Designing an antibody Fv against RecX

The target is the regulatory protein RecX from Candidatus Glomeribacter gigasporarum.

Target sequence: MSDARFAEHLVAQRAARFGVRKIIAELKQHAVDEAQLAVLSAQLRESELARARAVWQKKYGSAPKTPAERARQMRFLAMRGFEADTLHPLFKNNL

Starting design, numbered sequentially along each chain: VH: EVQLEQSGAELMKPGASVKISCKATGYILKYYITEWIKQRPGHSLEWIGEIDPVKGKGYYNEKVKGKVTFTADASSNTAYMQLSSLTSEDSAVYYCARFEWAIDYWGQGTTLTVSS VL: DIELTQSPATLSVTPGDSVSLSCRASQSVKWFLHWYQQKSHESPRLLIKYVKSLESGIPSRFSGSGSGTDFTLSINSVETEDFGVYFCQQNWEKPSTFGGGTKLDIK

Computed backbone of the complex, before any changes:
């Protein structure tokens, strides 16, 4: 499998469950070149809000009732590799 | 405006106990995690622990096991940290702080001096 | 516990200089790395959360980078209000830990 095809396959296998930071970190362990990482990062960031909402919906399904509960839900998604710049607007306006 | 106002400086003898208060304004304390941090003169910041108001219990750094207790009073919107069996190692500035994504608001600090 | 080692301990600069402050973790903290500024006789202030996300109200001359074990806080064109001590913090594992700090001094 070429490096490009391997990277695309890995993204396809991970994108439904994980955010860009975790996926890119995994790709770097496989020596994917920087030009391809930049392209894949941009593509993943474009869809990241929708993917984060889908992961949130499956895990929780109801909006947090307190800021402490919000912090716990946001930490779960941060642990999945979703970026702060995605999660702040998600929990502010887009649940 | 979010603000955490801590009780004033304390001068204590070894073996005593002290309770530091942290009054929150601009937000409802019981809906947030409250962090407690120690800073000895010339040293870095040391995480003491946090209180999760939903669970009603503290999570403590192992280094302070048995020395520190966190409580909170919803009616006064105030968090507390009690230190017991004071030694000179406890002389420090103690901060309470609010956690959301990271520690976004800090109290002004309470200076504790333990001297013979 | 995860140890954070900051370097240099002190950095003396002239206003207008650009600087980088290092934070190295004893094991991976993923992206759970935050930066704080503490001026003399003040409480710490949050600058950057999760490696690179700038806190509201913090000037854009501050930026963060890194991942895993190696992290950098950069200040482009240091201003006089930037002098103070900078701490990194990880909250990937409990207990949360802070670095030893880097003091940014006027030359």
């Amino acid at each position: 499998m070429s490096d490009a095809r391997f990277a695309e396959h890995l993204v396809a296998q991970r994108a439904a469950r994980f955010g860009v930071r975790k996926i890119i970190a995994e790709l770097k362990q496989h020596a994917v070149d920087e030009a391809q990482l930049a392209v894949l990062s941009a593509q993943l960031r474009e869809s990241e809000l929708a993917r984060a909402r889908a992961v949130w919906q499956k895990k929780y399904g109801s909006a947090p009732k307190t800021p402490a509960e919000r912090a716990r839900q946001m930490r779960f998604l941060a642990m999945r590799g979703f970026e702060a710049d995605t999660l702040h607007p998600l929990f502010k306006n887009n649940l | 405006e979010v603000q955490l106002e801590q009780s004033g400086a304390e001068l204590m003898k070894p073996g005593a106990s002290v309770k530091i208060s942290c009054k929150a304004t601009g937000y409802i304390l019981k809906y947030y995690i409250t962090e407690w941090i120690k800073q000895r003169p010339g040293h870095s910041l040391e995480w003491i622990g946090e209180i999760d108001p939903v669970k009603g219990k503290g999570y403590y750094n192992e280094k302070v096991k048995g020395k520190v207790t966190f409580t909170a009073d919803a009616s006064s919107n105030t968090a507390y940290m009690q230190l017991s069996s004071l030694t000179s190692e406890d002389s420090a500035v103690y901060y309470c702080a609010r956690f959301e994504w990271a520690i976004d608001y800090w109290g002004q600090g309470t200076t504790l001096t333990v001297s013979s | 516990d995860i140890e954070l080692t900051q370097s240099p301990a002190t950095l003396s600069v002239t206003p207008g200089d650009s600087v980088s402050l290092s934070c190295r973790a004893s094991q991976s903290v993923k992206w759970f790395l935050h930066w704080y500024q503490q001026k003399s006789h003040e409480s710490p202030r949050l600058l950057i959360k999760y490696v690179k996300s700038l806190e509201s109200g913090i000037p854009s001359r501050f930026s963060g980078s890194g991942s895993g074990t190696d992290f950098t806080l950069s200040i482009n064109s240091v201003e006089t209000e930037d002098f103070g001590v900078y701490f990194c913090q990880q909250n990937w594992e409990k207990p949360s830990t802070f670095g030893g700090g880097t003091k940014l001094d006027i030359k």

All structures and binding effects here are computed, not measured.

What does VL F32D do in CDR-L1? Prediction: it ranks far worse than the start. Phe32 lies against the target's Arg75, Ala78 and Met79, whereas the variant finds no reliable pose. A short, charged side chain probably suits this largely nonpolar helix face poorly.

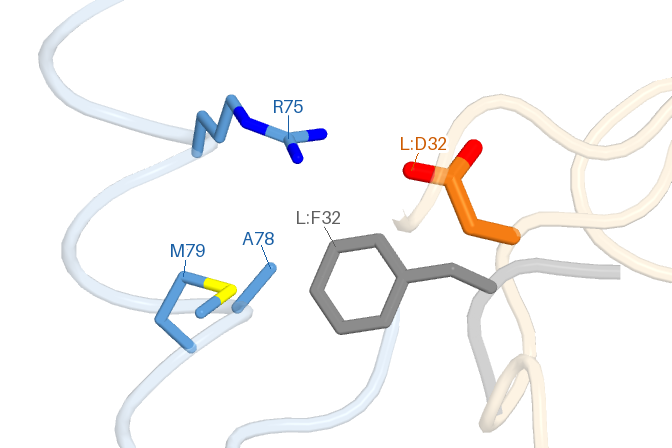
VL F32D beside target Arg75, Ala78 and Met79, with the old side chain gray, the new one orange and the target blue. The close-ups each come from a single predicted structure, whose polar contacts are dashed; only those that persist from model to model count as bonds in the text.

How does VH V54Y with VL W31F fare? Prediction: the pair scores above the start and becomes the best design so far. VL Trp31 touched target Arg21, Lys22, Ala78 and Gly81 and hydrogen-bonded to the Ala78 backbone. In a shifted pose, Phe31 nestles among Met74, Ala78, Glu83, Ala84 and Leu87, a mostly hydrophobic patch that plausibly suits a plain ring. VH Tyr54 loses valine's contact with target Ala68, which VH Ile33 now meets, and VH Tyr31 loosens its hold. Neither substitution can take sole credit.

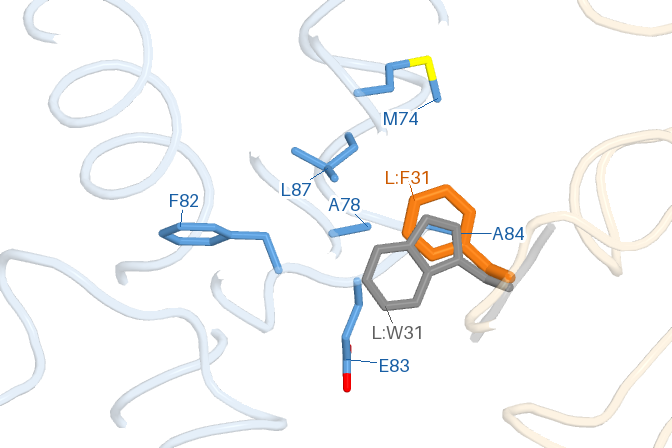
VL W31F near target Met74, Ala78, Ala84 and Leu87, with the old binder laid onto the new pose.

Can methionine stand in for tryptophan in VL W92M? Prediction: it is far inferior by the score. This CDR-L3 position keeps its backbone hydrogen bond to target Arg75 and its contact with Met79, but stops packing against Arg75 and Ala78. VL Lys30 reaches Ala78 instead, apparently a poor replacement for the broad ring.

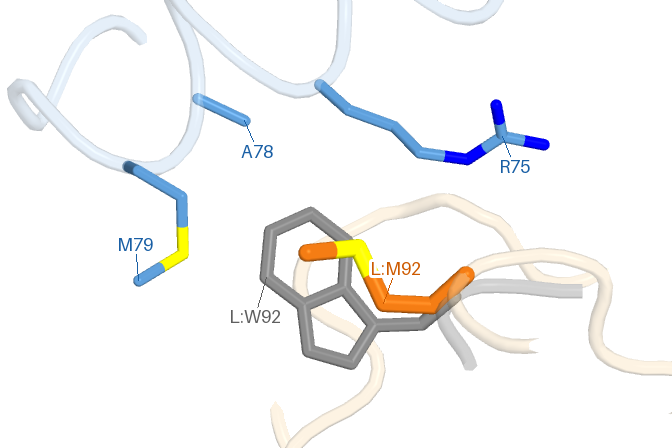
VL W92M beside target Arg75, Ala78 and Met79.

What about two small polar residues, VH Y31S with VL F31N? Prediction: predicted affinity is much lower. The pose shifts, and VH Ser31 gains contact with target Thr66 and a backbone hydrogen bond to Ala68. VL Asn31 trades the whole hydrophobic patch for a hydrogen bond to target Asp85, and VL Lys52 loses its salt bridge there. The new polar contacts seem not to repay the lost packing.

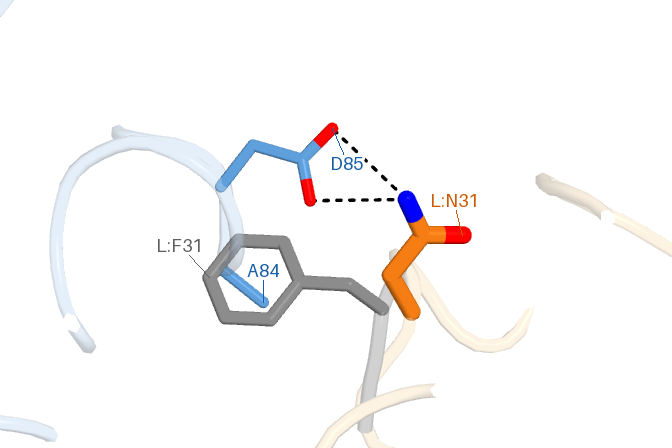
VL F31N near target Ala84 and Asp85, with the old binder laid onto the new pose.

Where does VH D52Y with VL N91V rank? Prediction: it ranks far worse than the best design so far. VH Asp52 only grazed target Ala68, while VL Asn91 made a backbone hydrogen bond to Arg75. The variant has no dependable pose, and those few contacts do not explain why.

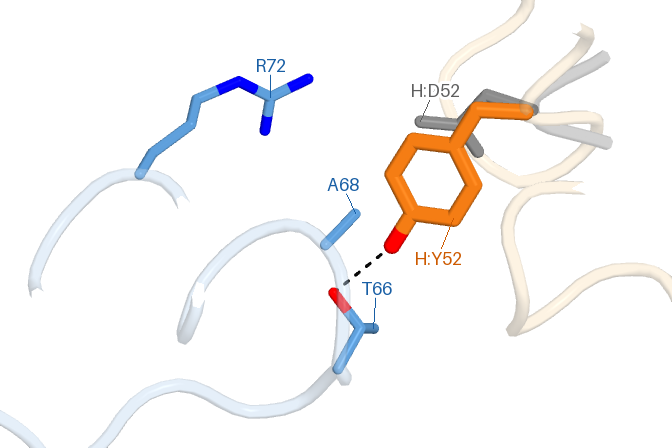
VH D52Y near target Thr66, Ala68 and Arg72.

Does an added methyl group matter in VL S53T? Prediction: the score is about level, and serine stays. Both small side chains merely brush target His88 from CDR-L2.

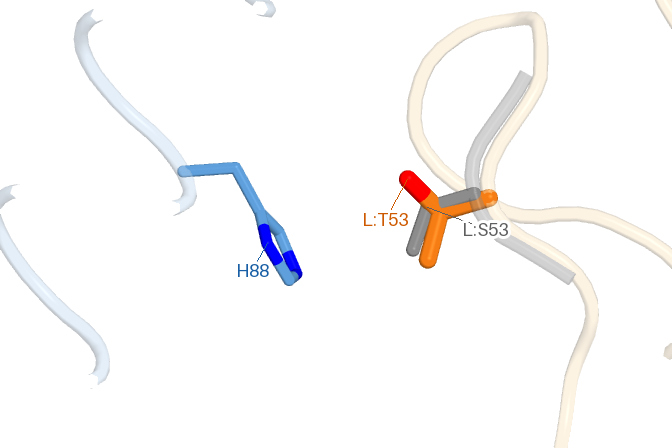
VL S53T beside target His88.

What follows from VH F99P with VL K30S? Prediction: the pair scores far below the best design so far. VH Phe99, in CDR-H3, covered target Pro67 and Ala71, while VL Lys30 only skimmed Ala78 and Met79. No trustworthy pose emerges. Proline removes the aromatic ring and constrains the backbone, and either could contribute.

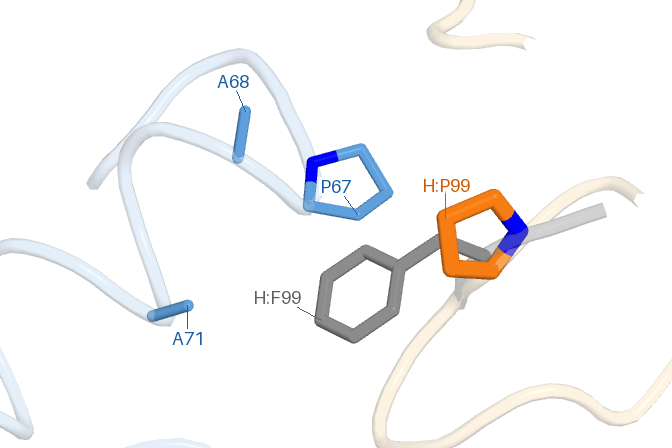
VH F99P near target Pro67, Ala68 and Ala71, with the variant laid onto the earlier pose.

How does a larger ring do in VH Y32W, in CDR-H1? Prediction: it ranks far worse. Tryptophan rests on target Pro67 just as tyrosine did. VH Tyr54 gains target Thr66 and VL Trp92 loses Ala78, modest changes that leave so large a drop unexplained.

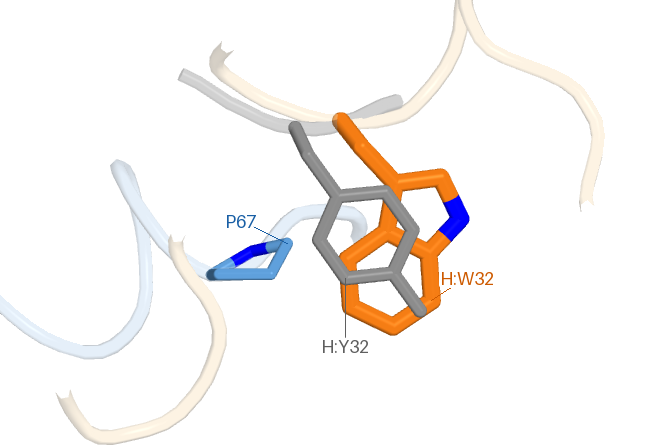
VH Y32W beside target Pro67.

What if two side chains shrink, as in VL F32L/W92F? Prediction: predicted affinity is far lower. Phe32 and Trp92 together covered target Met74, Arg75, Ala78 and Met79, and the variant has no convincing pose. Both replacements are hydrophobic, so size and shape probably matter too.

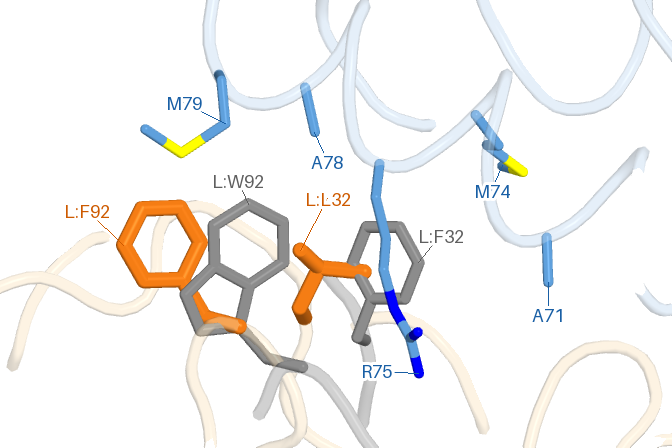
VL F32L/W92F near target Met74, Arg75, Ala78 and Met79.

How does VL F31V/Y50F compare? Prediction: it is far inferior by the score. Phe31 filled the patch around target Ala84 and Leu87, and Tyr50 lay against Met74 and His88. The pose becomes uncertain. Valine may be too short, though the lost tyrosine hydroxyl could also count.

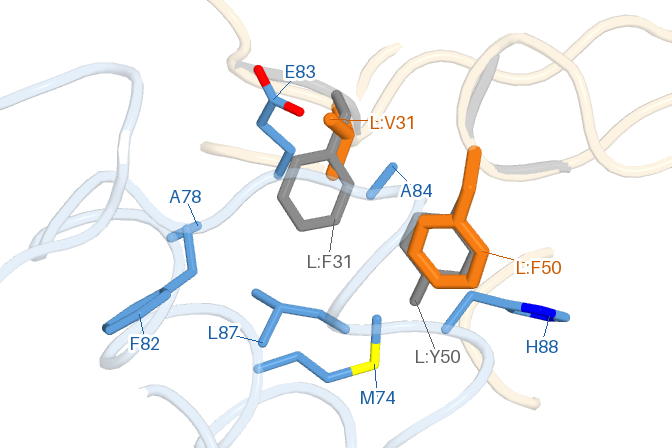
VL F31V/Y50F near target Met74, Ala84, Leu87 and His88, with the variant laid onto the earlier pose.

What does a single hydroxyl change in VL F31Y? Prediction: the variant ranks far worse. Phenylalanine's fit between target Met74, Ala78, Ala84 and Leu87 gives way to no reliable pose. The patch may offer the hydroxyl neither room nor a hydrogen-bond partner.

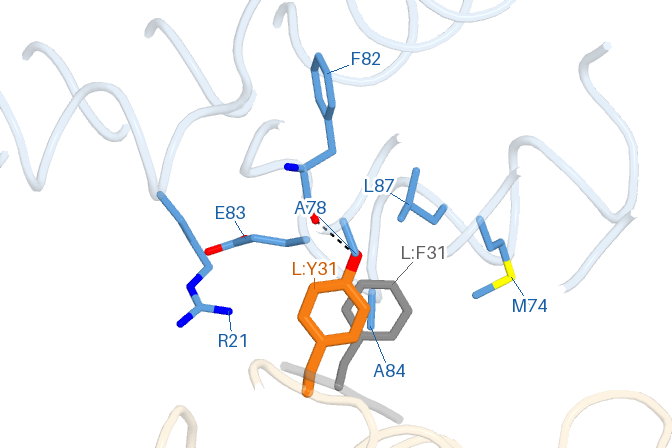
VL F31Y among target Met74, Ala78, Ala84 and Leu87.

And VL F31V/F32K? Prediction: it scores far below the best design so far. Both rings that shared target Met74 and Ala78 are gone, and the binder is not placed with confidence. Lysine also brings positive charge near target Arg75, a possible further cost.

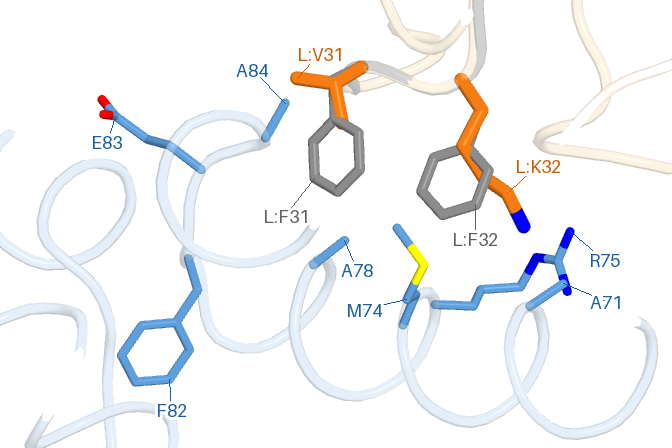
VL F31V/F32K near target Met74, Arg75 and Ala78, with the variant laid onto the earlier pose.

What comes of VH F99I with VL K30G? Prediction: predicted affinity is much lower. No dependable pose remains. Branched isoleucine may not cover target Pro67 and Ala71 as a flat ring does, but glycine could also unsettle CDR-L1, where lysine had little target contact.

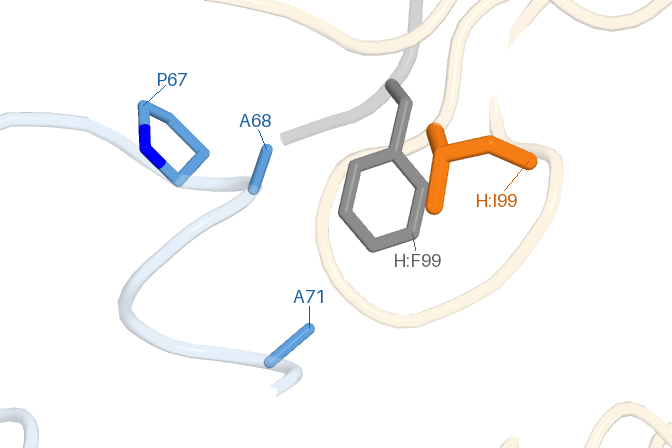
VH F99I near target Pro67, Ala68 and Ala71.

How does VL N91M fare in CDR-L3? Prediction: it is superior by the score and is carried forward. Met91 loses asparagine's backbone hydrogen bond to target Arg75 and makes no lasting target contact, while VH Tyr54 gains Thr66. The benefit may be indirect, as the contacts do not clearly explain it.

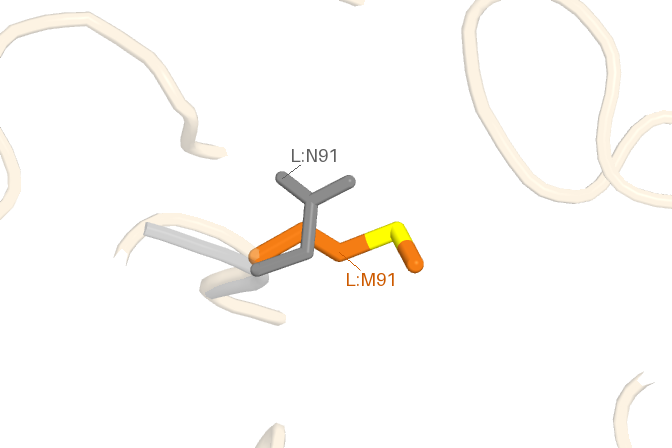
VL N91M, with no target residue close enough to be drawn.

What happens with VH F99S and VL F32I? Prediction: the pair ranks far worse than the Met91 design. One ring leaves target Pro67 and Ala71, the other leaves Met74, Arg75 and Ala78, and no credible pose is found. Either loss could be responsible.

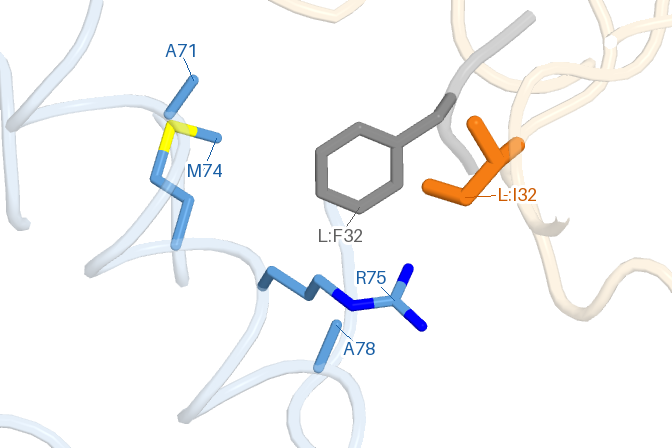
VL F32I near target Ala71, Met74, Arg75 and Ala78.

What do two added aromatics do in VL S53Y/S96W? Prediction: the pair scores above the Met91 design and replaces it. Where serine hardly met target His88, Tyr53 packs against it and hydrogen-bonds to Asp85 and the Ala84 backbone. Its length probably provides reach that serine and threonine lack. Trp96 grazes target Arg75, which Ser96 did not steadily contact, and the backbone hydrogen bond to Arg75 passes from VL Trp92 to VL Met91. The two substitutions share the credit.

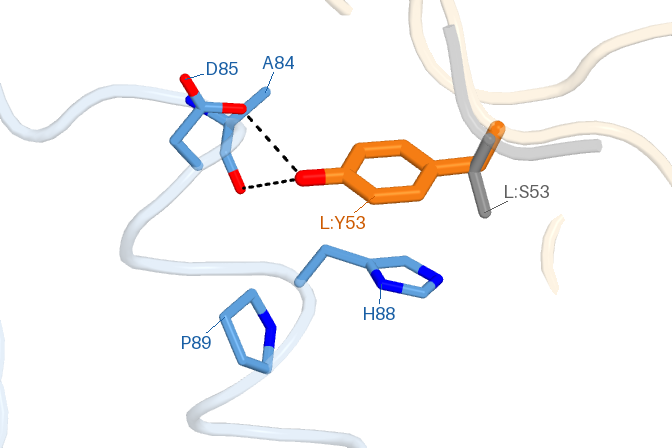
VL S53Y near target Ala84, Asp85, His88 and Pro89.

How does VL F32M/Y50P rank? Prediction: it ranks far worse than the best design so far. Both original rings pressed on target Met74, and Phe32 also on Arg75 and Ala78. Neither replacement holds a steady contact, suggesting that this helix face needs the aromatic cover.

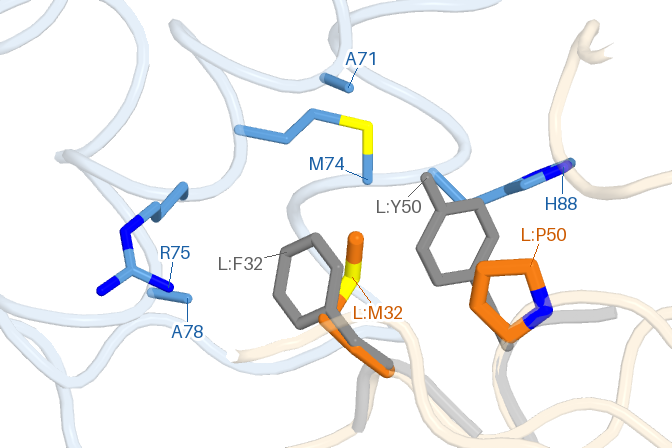
VL F32M/Y50P near target Met74, Arg75, Ala78 and His88.

The best design overall carries VH V54Y and VL W31F/S53Y/N91M/S96W. It ranks far better than the start, with a confidently predicted interface.

Final design: VH: EVQLEQSGAELMKPGASVKISCKATGYILKYYITEWIKQRPGHSLEWIGEIDPYKGKGYYNEKVKGKVTFTADASSNTAYMQLSSLTSEDSAVYYCARFEWAIDYWGQGTTLTVSS VL: DIELTQSPATLSVTPGDSVSLSCRASQSVKFFLHWYQQKSHESPRLLIKYVKYLESGIPSRFSGSGSGTDFTLSINSVETEDFGVYFCQQMWEKPWTFGGGTKLDIK

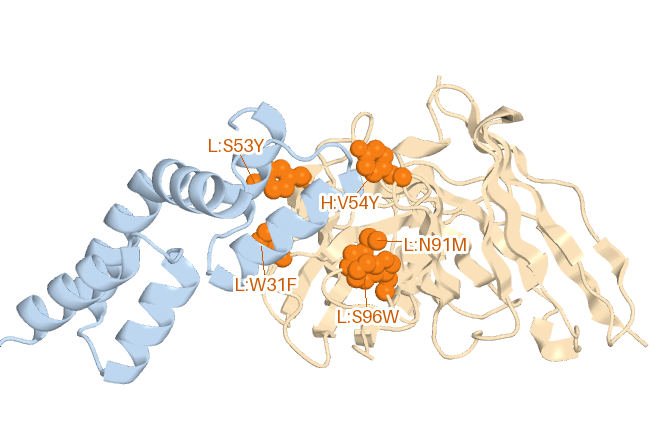
The final complex, with the target pale blue, the binder pale orange and the side chains that differ from the start as orange spheres.

The predictions favor aromatic cover over the target's helical surface. VL Phe31 suits the patch formed by Met74, Ala78, Ala84 and Leu87, while VL Phe32, Tyr50 and Trp92 span Met74 to Met79. VH Tyr32 and Phe99 cover target Pro67, with Phe99 also reaching Ala71. VH Trp101, never varied, lies on target Arg70, Met74, His88, Phe91 and Lys92.

Polar contacts accompany this packing in the favored model: VH Glu100 pairs with target Arg70, and VL Lys52 and Tyr53 engage Asp85. Methionine is preferred at VL 91 for unclear reasons, and VH Tyr54 and VL Trp96 are supported only as members of pairs.

The predictions argue against aspartate at VL 32, methionine at VL 92, tyrosine at VL 31 and tryptophan at VH 32, each tested alone. Paired substitutions also warn, less specifically, against replacing VL Phe31, VL Phe32 or VH Phe99 with nonaromatic residues. The modelled preference is for a particular ring at each position, since even a close aromatic relative can rank far worse.